Researcher: A methionine lies in the middle of the site on our target, a four helix bundle protein from Lachnospiraceae. We have a 64-residue minibinder to set against it.

The target sequence is: MPEEKQKSTPKFTYGNNYRRTRRETQFDTLDMAVSLKHKVSVYVMNDRYVPKRWRYINGKPAIDYARAIRDCISDSNDIFLNKEQTPERLSARALLQEKALSYCNKLQLQLMDIIAECEGATDDNMREVTDLLSDLIGKIIKWNKSDNDRISK

The starting binder is: PSEEIKALGSKKYIRAFRRGELSREEMKELLEKHEPVLKEHAKDRSSSGWFARALAKNIKLKLS

The predicted pose of the binder on its target:
Amino acid sequence: MPEEKQKSTPKFTYGNNYRRTRRETQFDTLDMAVSLKHKVSVYVMNDRYVPKRWRYINGKPAIDYARAIRDCISDSNDIFLNKEQTPERLSARALLQEKALSYCNKLQLQLMDIIAECEGATDDNMREVTDLLSDLIGKIIKWNKSDNDRISK
Amino acid sequence: PSEEIKALGSKKYIRAFRRGELSREEMKELLEKHEPVLKEHAKDRSSSGWFARALAKNIKLKLS
Repeated sequence: MPEEKQKSTPKFTYGNNYRRTRRETQFDTLDMAVSLKHKVSVYVMNDRYVPKRWRYINGKPAIDYARAIRDCISDSNDIFLNKEQTPERLSARALLQEKALSYCNKLQLQLMDIIAECEGATDDNMREVTDLLSDLIGKIIKWNKSDNDRISK
Repeated sequence: PSEEIKALGSKKYIRAFRRGELSREEMKELLEKHEPVLKEHAKDRSSSGWFARALAKNIKLKLS
């Protein structure tokens, strides 16, 4: 009984907020990560932004980091947050969220390298990518906090 | 974004940092000069704002 109630307090579960939070967490974060990987791919495959001579060195790593973010989010989401989960699986779910944030930082550094090394890459033309990455980081942080509230004690 | 945020998030400063062209003293001076404006404009969602905050964060890490 006590171990099943691992949240610090029961969530206030009236209506719309509970449903919106659950729906948002379940789909929006992963959808955003999928979109980020697509936007990064489109950006670095544009020769005006990232010339072919830089594509392997600078372009591919950016795509790889965006893919890793998506994959960590997907894998974390596949570990369901319910009373049947062991502490080990709940820790694995949270670790994947932390790894997703770590890959977001690596993507940030890689985008700075692209800006530094590719003449056609500018902060202005990278706006869709940086906006989406910023929003995704916020979503992951909120998702982790929401999970902690549901699990905690 | 403010003109100071645009300058800090510009290709010039990002390039200098990533190429290792900033001395330790220059990095300290950049933070001291610009960190107050970054805090004032923490909600700036422009790409210049994003890169300015990224630059400051990574300079702090390198100095620590």

How do they meet?

Modeller: The structures and effects here all come from computation, with nothing measured experimentally. That methionine is the target's M112, and the binder's I14, F17, R18, F51 and L55 gather around it. The binder mainly uses its second and fourth helices, against a mostly helical surface. Every residue we discuss with a number above 100 belongs to the target, and the rest belong to the binder.

Researcher: What does F17G/S47D do to the starting design?

Modeller: Computed binding goes down, and no reliable arrangement of the complex emerges. In the starting design, F17 rests on M112, while S47 hydrogen bonds to T130 and the backbone of D123. Glycine removes a hydrophobic contact and favors a helix less, and aspartate brings negative charge near D123. Either could be responsible.

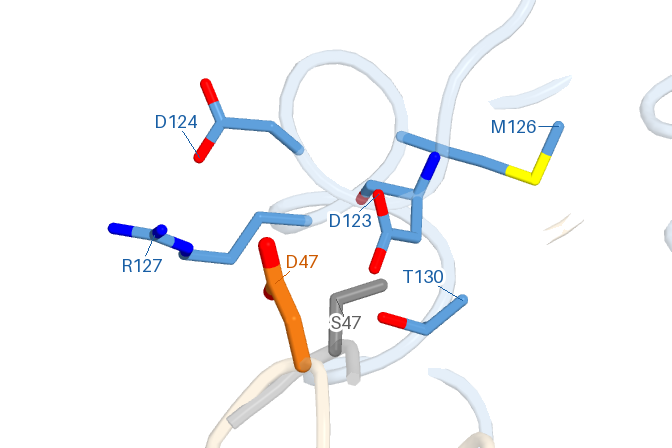
S47D near target D123, R127 and T130, overlaid on the earlier design, with the old side chain gray, the new one orange and target residues blue. Dashes in these pictures mark polar contacts in a single prediction; a bond that most other predictions lack is treated as absent in the text.

Researcher: And A54L/N58E?

Modeller: The pair is predicted to stabilize the complex, and it becomes the current lead. A54 touches only Q108, whereas leucine also reaches M112. N58 merely grazes the target, while glutamate lies against L109. Fuller coverage of this hydrophobic patch is a plausible reason, though the two changes share the credit.

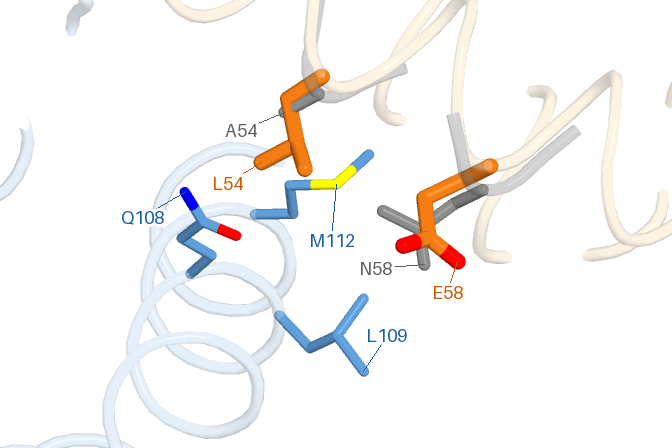
A54L and N58E beside target Q108, L109 and M112.

Researcher: With those carried forward, what about I14L/F17M?

Modeller: The predicted effect is strongly negative, and the binder's placement becomes uncertain. I14 sits against M112 and I115, while F17 only brushes M112 in the current lead. Both replacements remain hydrophobic, so shape may matter here, either at the interface or within the binder's own fold.

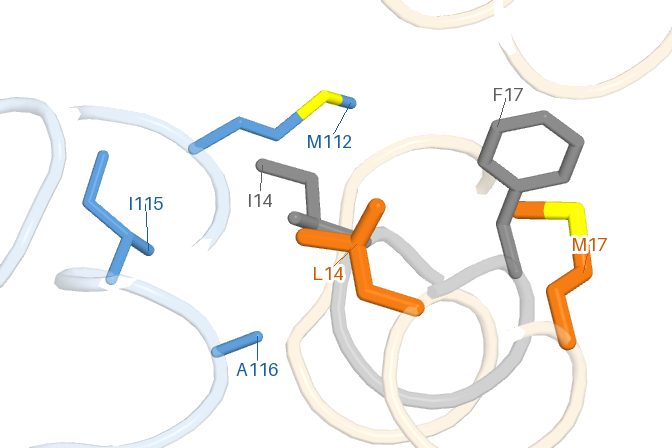
I14L and F17M with target M112, I115 and A116.

Researcher: How does S47A/L55F fare?

Modeller: It is predicted to be deleterious, with no trustworthy model of the interface. Alanine lacks the hydroxyl that S47 offers to its partners, D123 and T130. L55 leans on M112, where a rigid phenyl ring might crowd its neighbors. This variant cannot separate those possible costs.

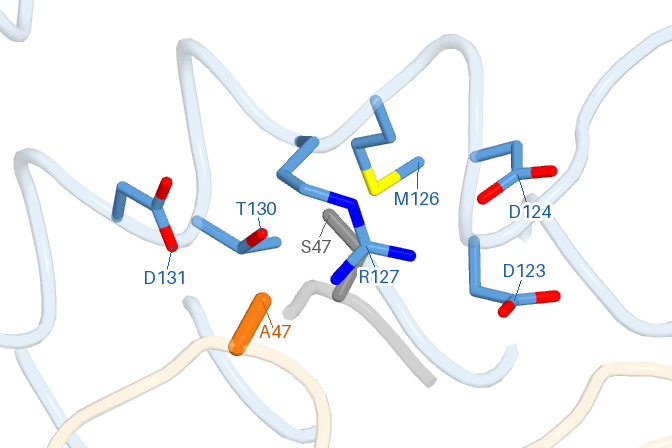
S47A near target D123, R127 and T130.

Researcher: What happens with F51Q/L54R?

Modeller: Computed binding drops sharply, and the binder finds no convincing position. F51 nestles among L111, M112, I115, D123, M126 and T130, a largely hydrophobic pocket between target helices. L54 covers Q108 and M112 beside it. A polar amide and a charged arginine are probably both costly to bury there.

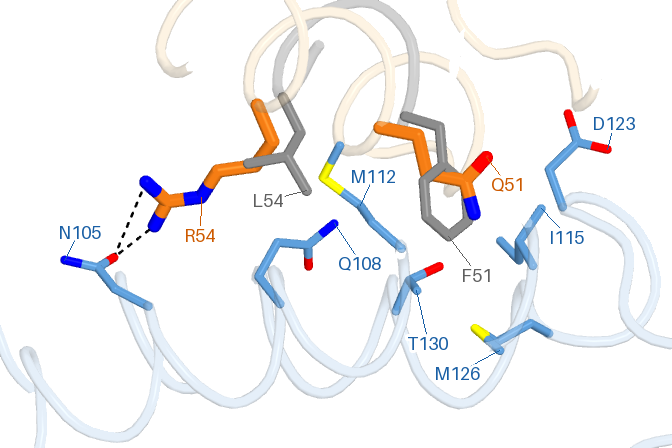
F51Q and L54R with target Q108, M112, I115 and M126.

Researcher: Take K11L/R45K/F51A.

Modeller: These changes are predicted to destabilize the complex greatly, leaving its geometry unresolved. K11 hydrogen bonds to the backbone of I115, C118 and A121, where a target helix ends in a loop. Lysine's ammonium group suits the free carbonyls at such a helix end, and leucine's side chain cannot bond to them. Alanine would also leave the F51 pocket mostly empty. R45 has little contact to lose, only skimming D131 and D135.

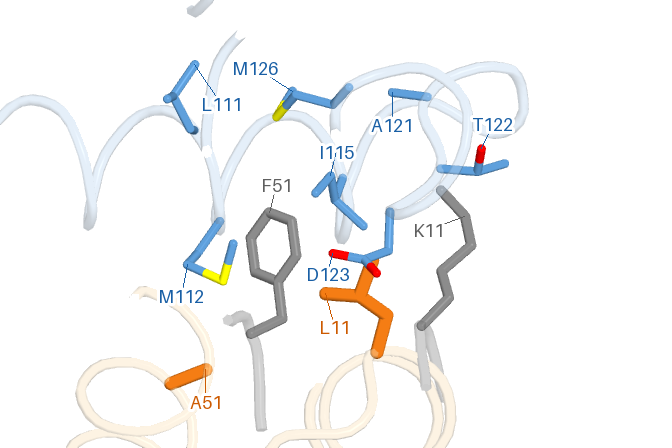
K11L and F51A with target L111, M112, I115, A121 and M126.

Researcher: What is the prediction for R45H/E58W?

Modeller: A large negative effect, without a dependable binding geometry. R45 is in a binder loop at the margin of the interface, and E58 rests on L109. Tryptophan might be too bulky there, or histidine might disturb the loop, but the contacts don't settle it.

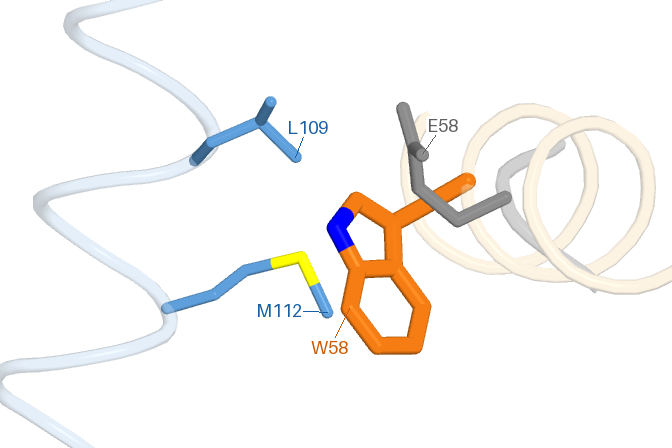
E58W near target L109 and M112, overlaid on the earlier design.

Researcher: And E58Q on its own?

Modeller: It is predicted to be neutral, so the current lead keeps glutamate. Glutamine lies against L109 in the same way, although the hydrogen bond from S47 to T130 disappears elsewhere. Since the two side chains are similar in shape, I infer that position 58 does not need its negative charge.

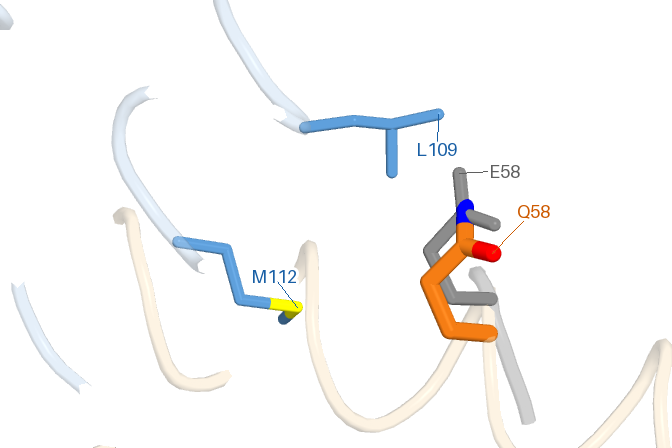
E58Q beside target L109 and M112.

Researcher: On the binder's second helix, what does I14K/R15Y do?

Modeller: Computed binding goes down a long way, and no clear docked arrangement remains. Lysine puts a charge where I14 meets the nonpolar M112 and I115. R15 lies on A116 and hydrogen bonds to its backbone, which a stiff tyrosine may be unable to reproduce. Both are plausible costs.

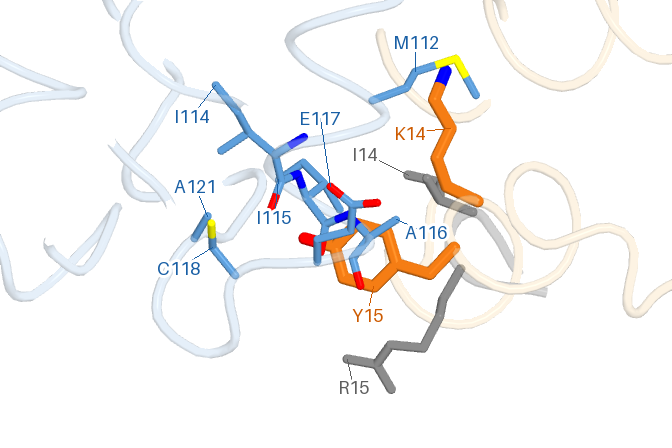
I14K and R15Y near target M112, I115 and A116, overlaid on the earlier design.

Researcher: How about K11R/R15E?

Modeller: That pair is predicted to be highly deleterious, and the modelled placement is unreliable. Arginine keeps the charge of K11, but its broad, flat tip may fit the backbone of I115, C118 and A121 less well. Glutamate cannot donate R15's hydrogen bond to A116, and it brings negative charge toward E117 and E119. Arginine at 11 cannot be judged alone from this.

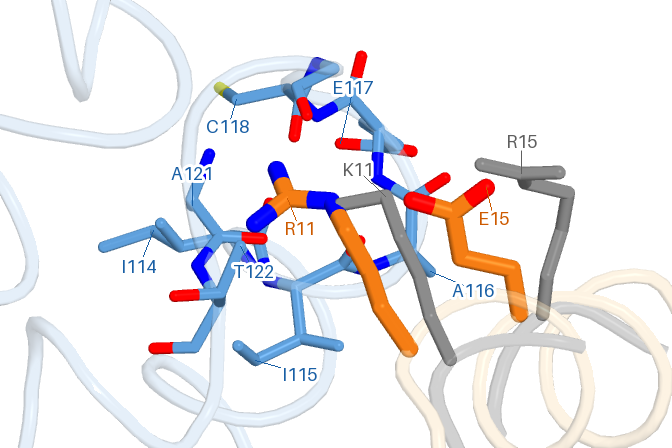
K11R and R15E near target I115, A116, C118, E119 and A121, overlaid on the earlier design.

Researcher: What follows from R18I/S47E/F51D?

Modeller: A major predicted destabilization, with no credible interface to inspect. R18 lies across M112 and A116 and forms a salt bridge with D113, which isoleucine cannot make. The other changes put acids near D123, one in place of the hydrogen-bonding S47 and one in the hydrophobic pocket of F51. Any of these could contribute.

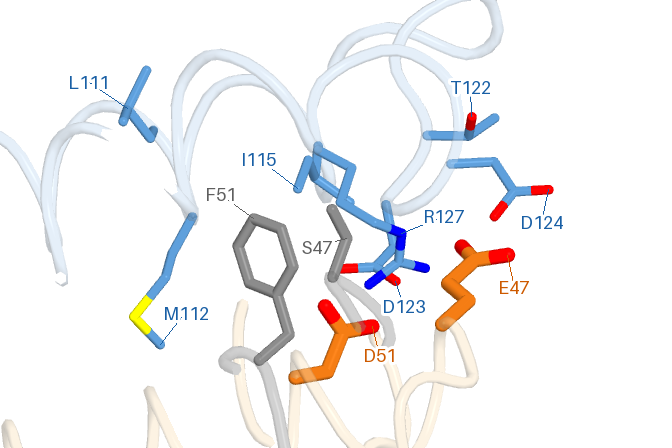
F51D and S47E with target L111, M112, I115, D123 and R127.

Researcher: What about W50F?

Modeller: Computed binding goes up, making this the current lead. Phenylalanine keeps tryptophan's contacts with Q108, T130 and L133. It gives up a hydrogen bond to S134, and R15 loses its bond to the A116 backbone, so the contacts don't explain the gain. Perhaps the smaller ring settles more easily, but the indole's hydrogen bond at least appears dispensable.

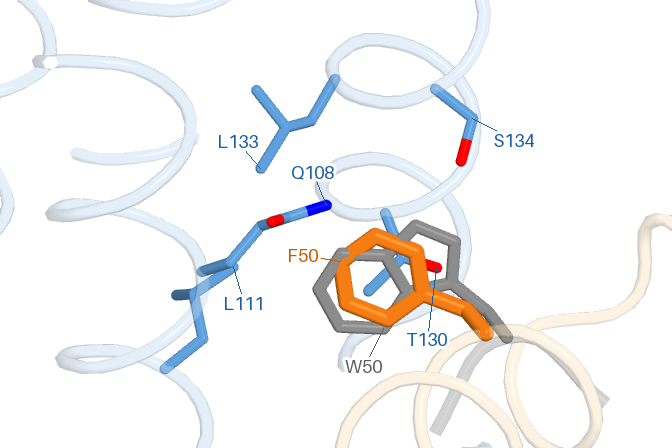
W50F among target Q108, T130, L133 and S134.

Researcher: Building on F50, how does G9S/L61K do?

Modeller: The predicted effect is positive, and both changes join the current lead. G9, in the binder's first helix, hardly reaches D123, whereas serine hydrogen bonds to it. L61 has no lasting target contact, and lysine only grazes N105. Elsewhere, R15 regains its bond to A116 and R19 forms a salt bridge with E117, while R18 slips off A116. The new serine bond is an appealing explanation, but it is not isolated.

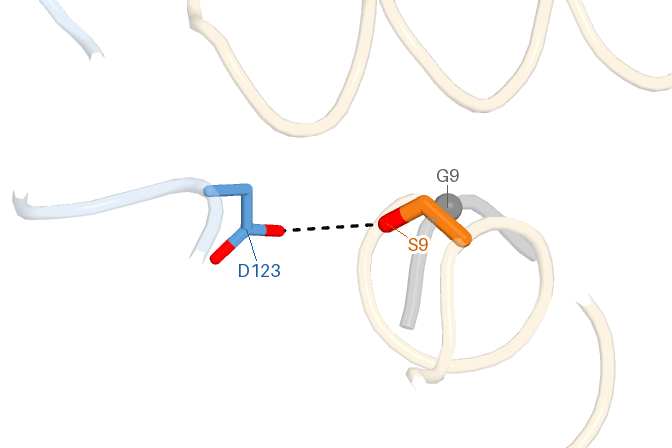
G9S beside target D123.

Researcher: And L54M?

Modeller: This single change is predicted to destabilize the complex severely. Methionine still meets Q108 and M112, as leucine does, and even adds L109, so the contacts give no explanation. Leucine's compact, branched shape may fit better than a longer, flexible chain. Touching more of the target does not guarantee better predicted binding.

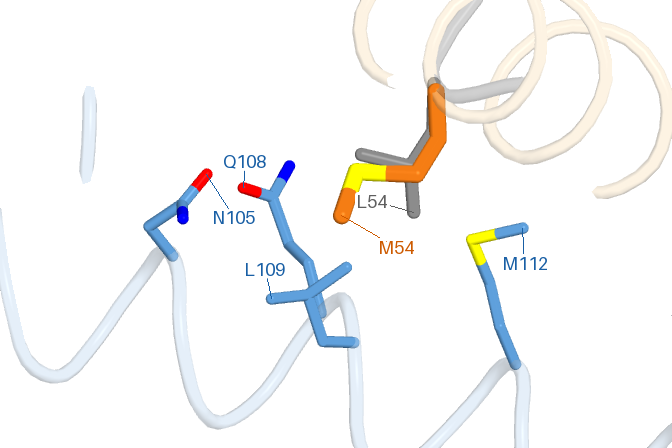
L54M with target Q108, L109 and M112.

Researcher: What does K57E do?

Modeller: Computed binding goes down. K57, on the binder's fourth helix, hydrogen bonds to N105, while glutamate makes no sustained contact with the target. S47 also loses touch with R127. Lysine's reach and ability to donate a hydrogen bond probably suit this edge of the site better.

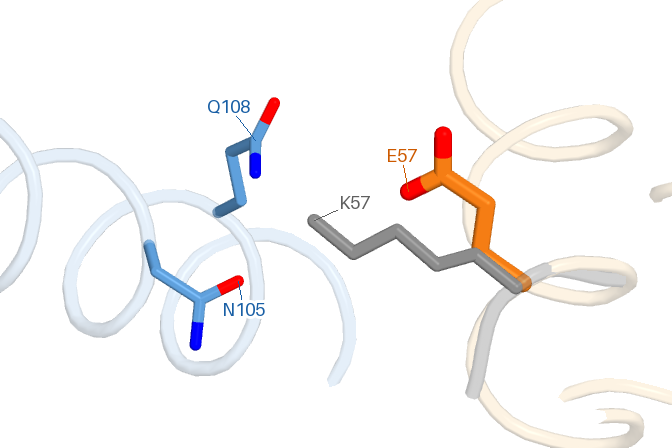
K57E near target N105 and Q108.

Researcher: How does R45Q/S47L compare with the current lead?

Modeller: It is predicted to be deleterious. Here R45 has a salt bridge with D135, which glutamine trades for a hydrogen bond from its own backbone to R127. Leucine at 47 holds none of serine's contacts with D123, R127 and T130. S9 also lets go of D123, and I14 of M112, suggesting that the disturbance spreads across the interface.

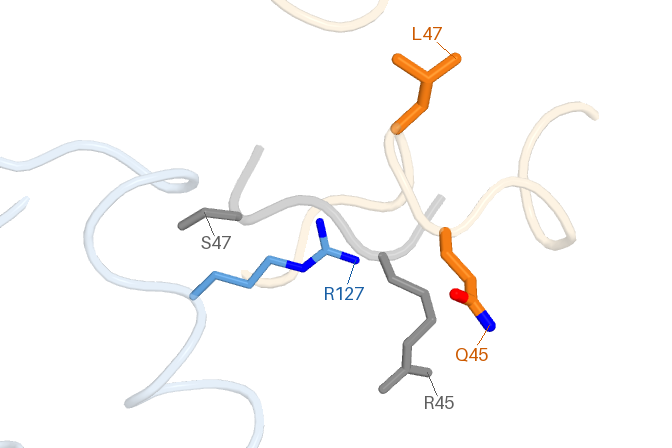
S47L and R45Q near target R127, with the old binder overlaid on the new complex.

Researcher: What about R19H/L30I/H34Y?

Modeller: This variant is predicted to be beneficial and takes over as the current lead. Histidine replaces R19's salt bridge to E117 with a hydrogen bond and also lies against that glutamate, while S47 sits less closely on D123. Positions 30 and 34, in the binder's third helix, stay clear of the target before and after. They might help through the binder's fold, so histidine cannot take sole credit.

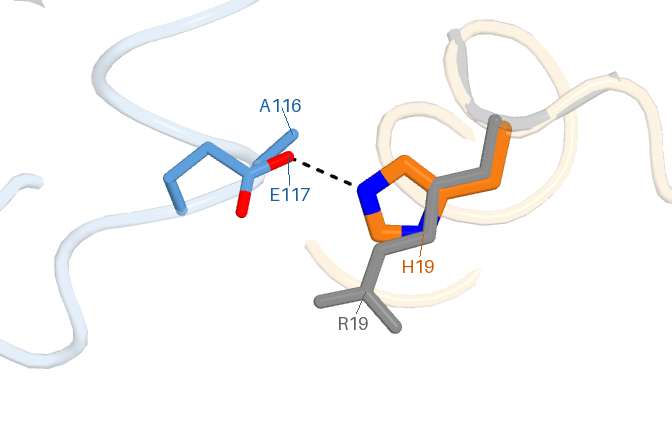
R19H beside target A116 and E117.

Researcher: And F51I/L54D?

Modeller: The predicted effect is heavily negative, and the complex has no well-defined arrangement. Isoleucine is hydrophobic, but probably too short to fill the pocket from L111 and I115 across to M126 as F51 does. Aspartate also places a charge where L54 covers M112. The pair leaves open whether isoleucine alone would be tolerated.

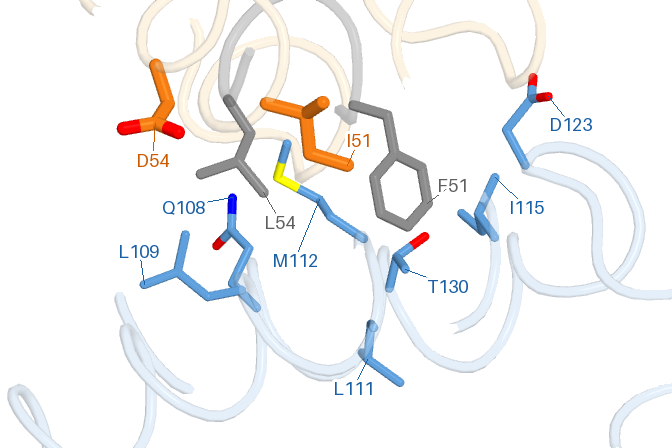
F51I and L54D with target Q108, L111, M112, I115 and T130.

Researcher: How does K11F/L54A turn out?

Modeller: Computed binding falls steeply. Phenylalanine lies against I115, T122 and D123, but loses lysine's hydrogen bonds to the target backbone. Alanine still touches Q108 and M112, though with less surface than leucine. The salt bridges from K6 to D124 and R15 to E119 vanish too, as does the S9 bond to D123. The loss of this polar network probably matters, although the smaller residue at 54 may add to the cost.

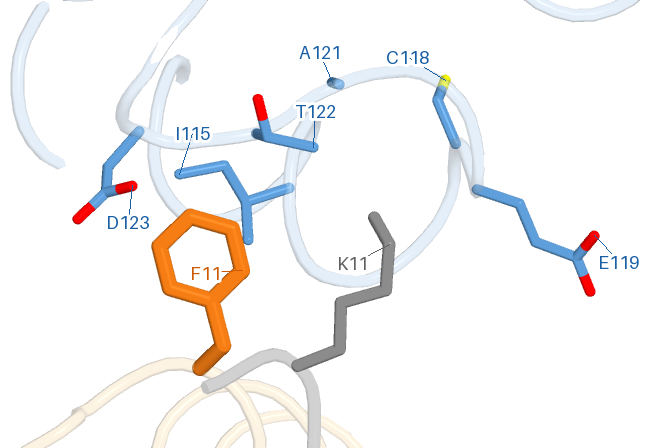
K11F with target I115, C118, E119, A121, T122 and D123.

Researcher: Which design comes out best overall?

Modeller: The one carrying G9S/R19H/L30I/H34Y/W50F/A54L/N58E/L61K. Its predicted binding is far better than the starting design's, and its interface is modelled with confidence.

Its sequence is: PSEEIKALSSKKYIRAFRHGELSREEMKEILEKYEPVLKEHAKDRSSSGFFARLLAKEIKKKLS

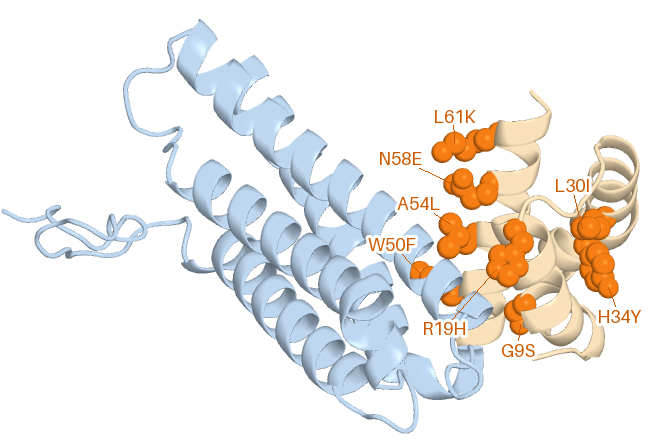
The whole final complex, with the target pale blue, the binder pale orange and side chains that differ from the start as orange spheres.

Researcher: So what does this target want from a binder?

Modeller: The predictions favor a closely fitted hydrophobic center around the target's M112 and I115. On the binder, that means F51 in the pocket reaching to M126, with I14, L54 and L55 around M112 and F50 against L133. Single changes support phenylalanine over tryptophan at 50 and leucine over methionine at 54. At 58, glutamate and glutamine serve about equally against L109.

Around that center, they favor K11 bonding to the backbone at the target's helix end, R15 and R18 pairing with E119 and D113, and K6 with D124. Small serines at 9, 47 and 48 bond to D123, H19 meets E117, and lysine is preferred to glutamate at 57.

They disfavor charged or polar residues in the hydrophobic center, acids facing the target's acidic rim, and replacing K11, S47 or F51. Those warnings rest on variants with several changes at once, so they are less certain for any one position.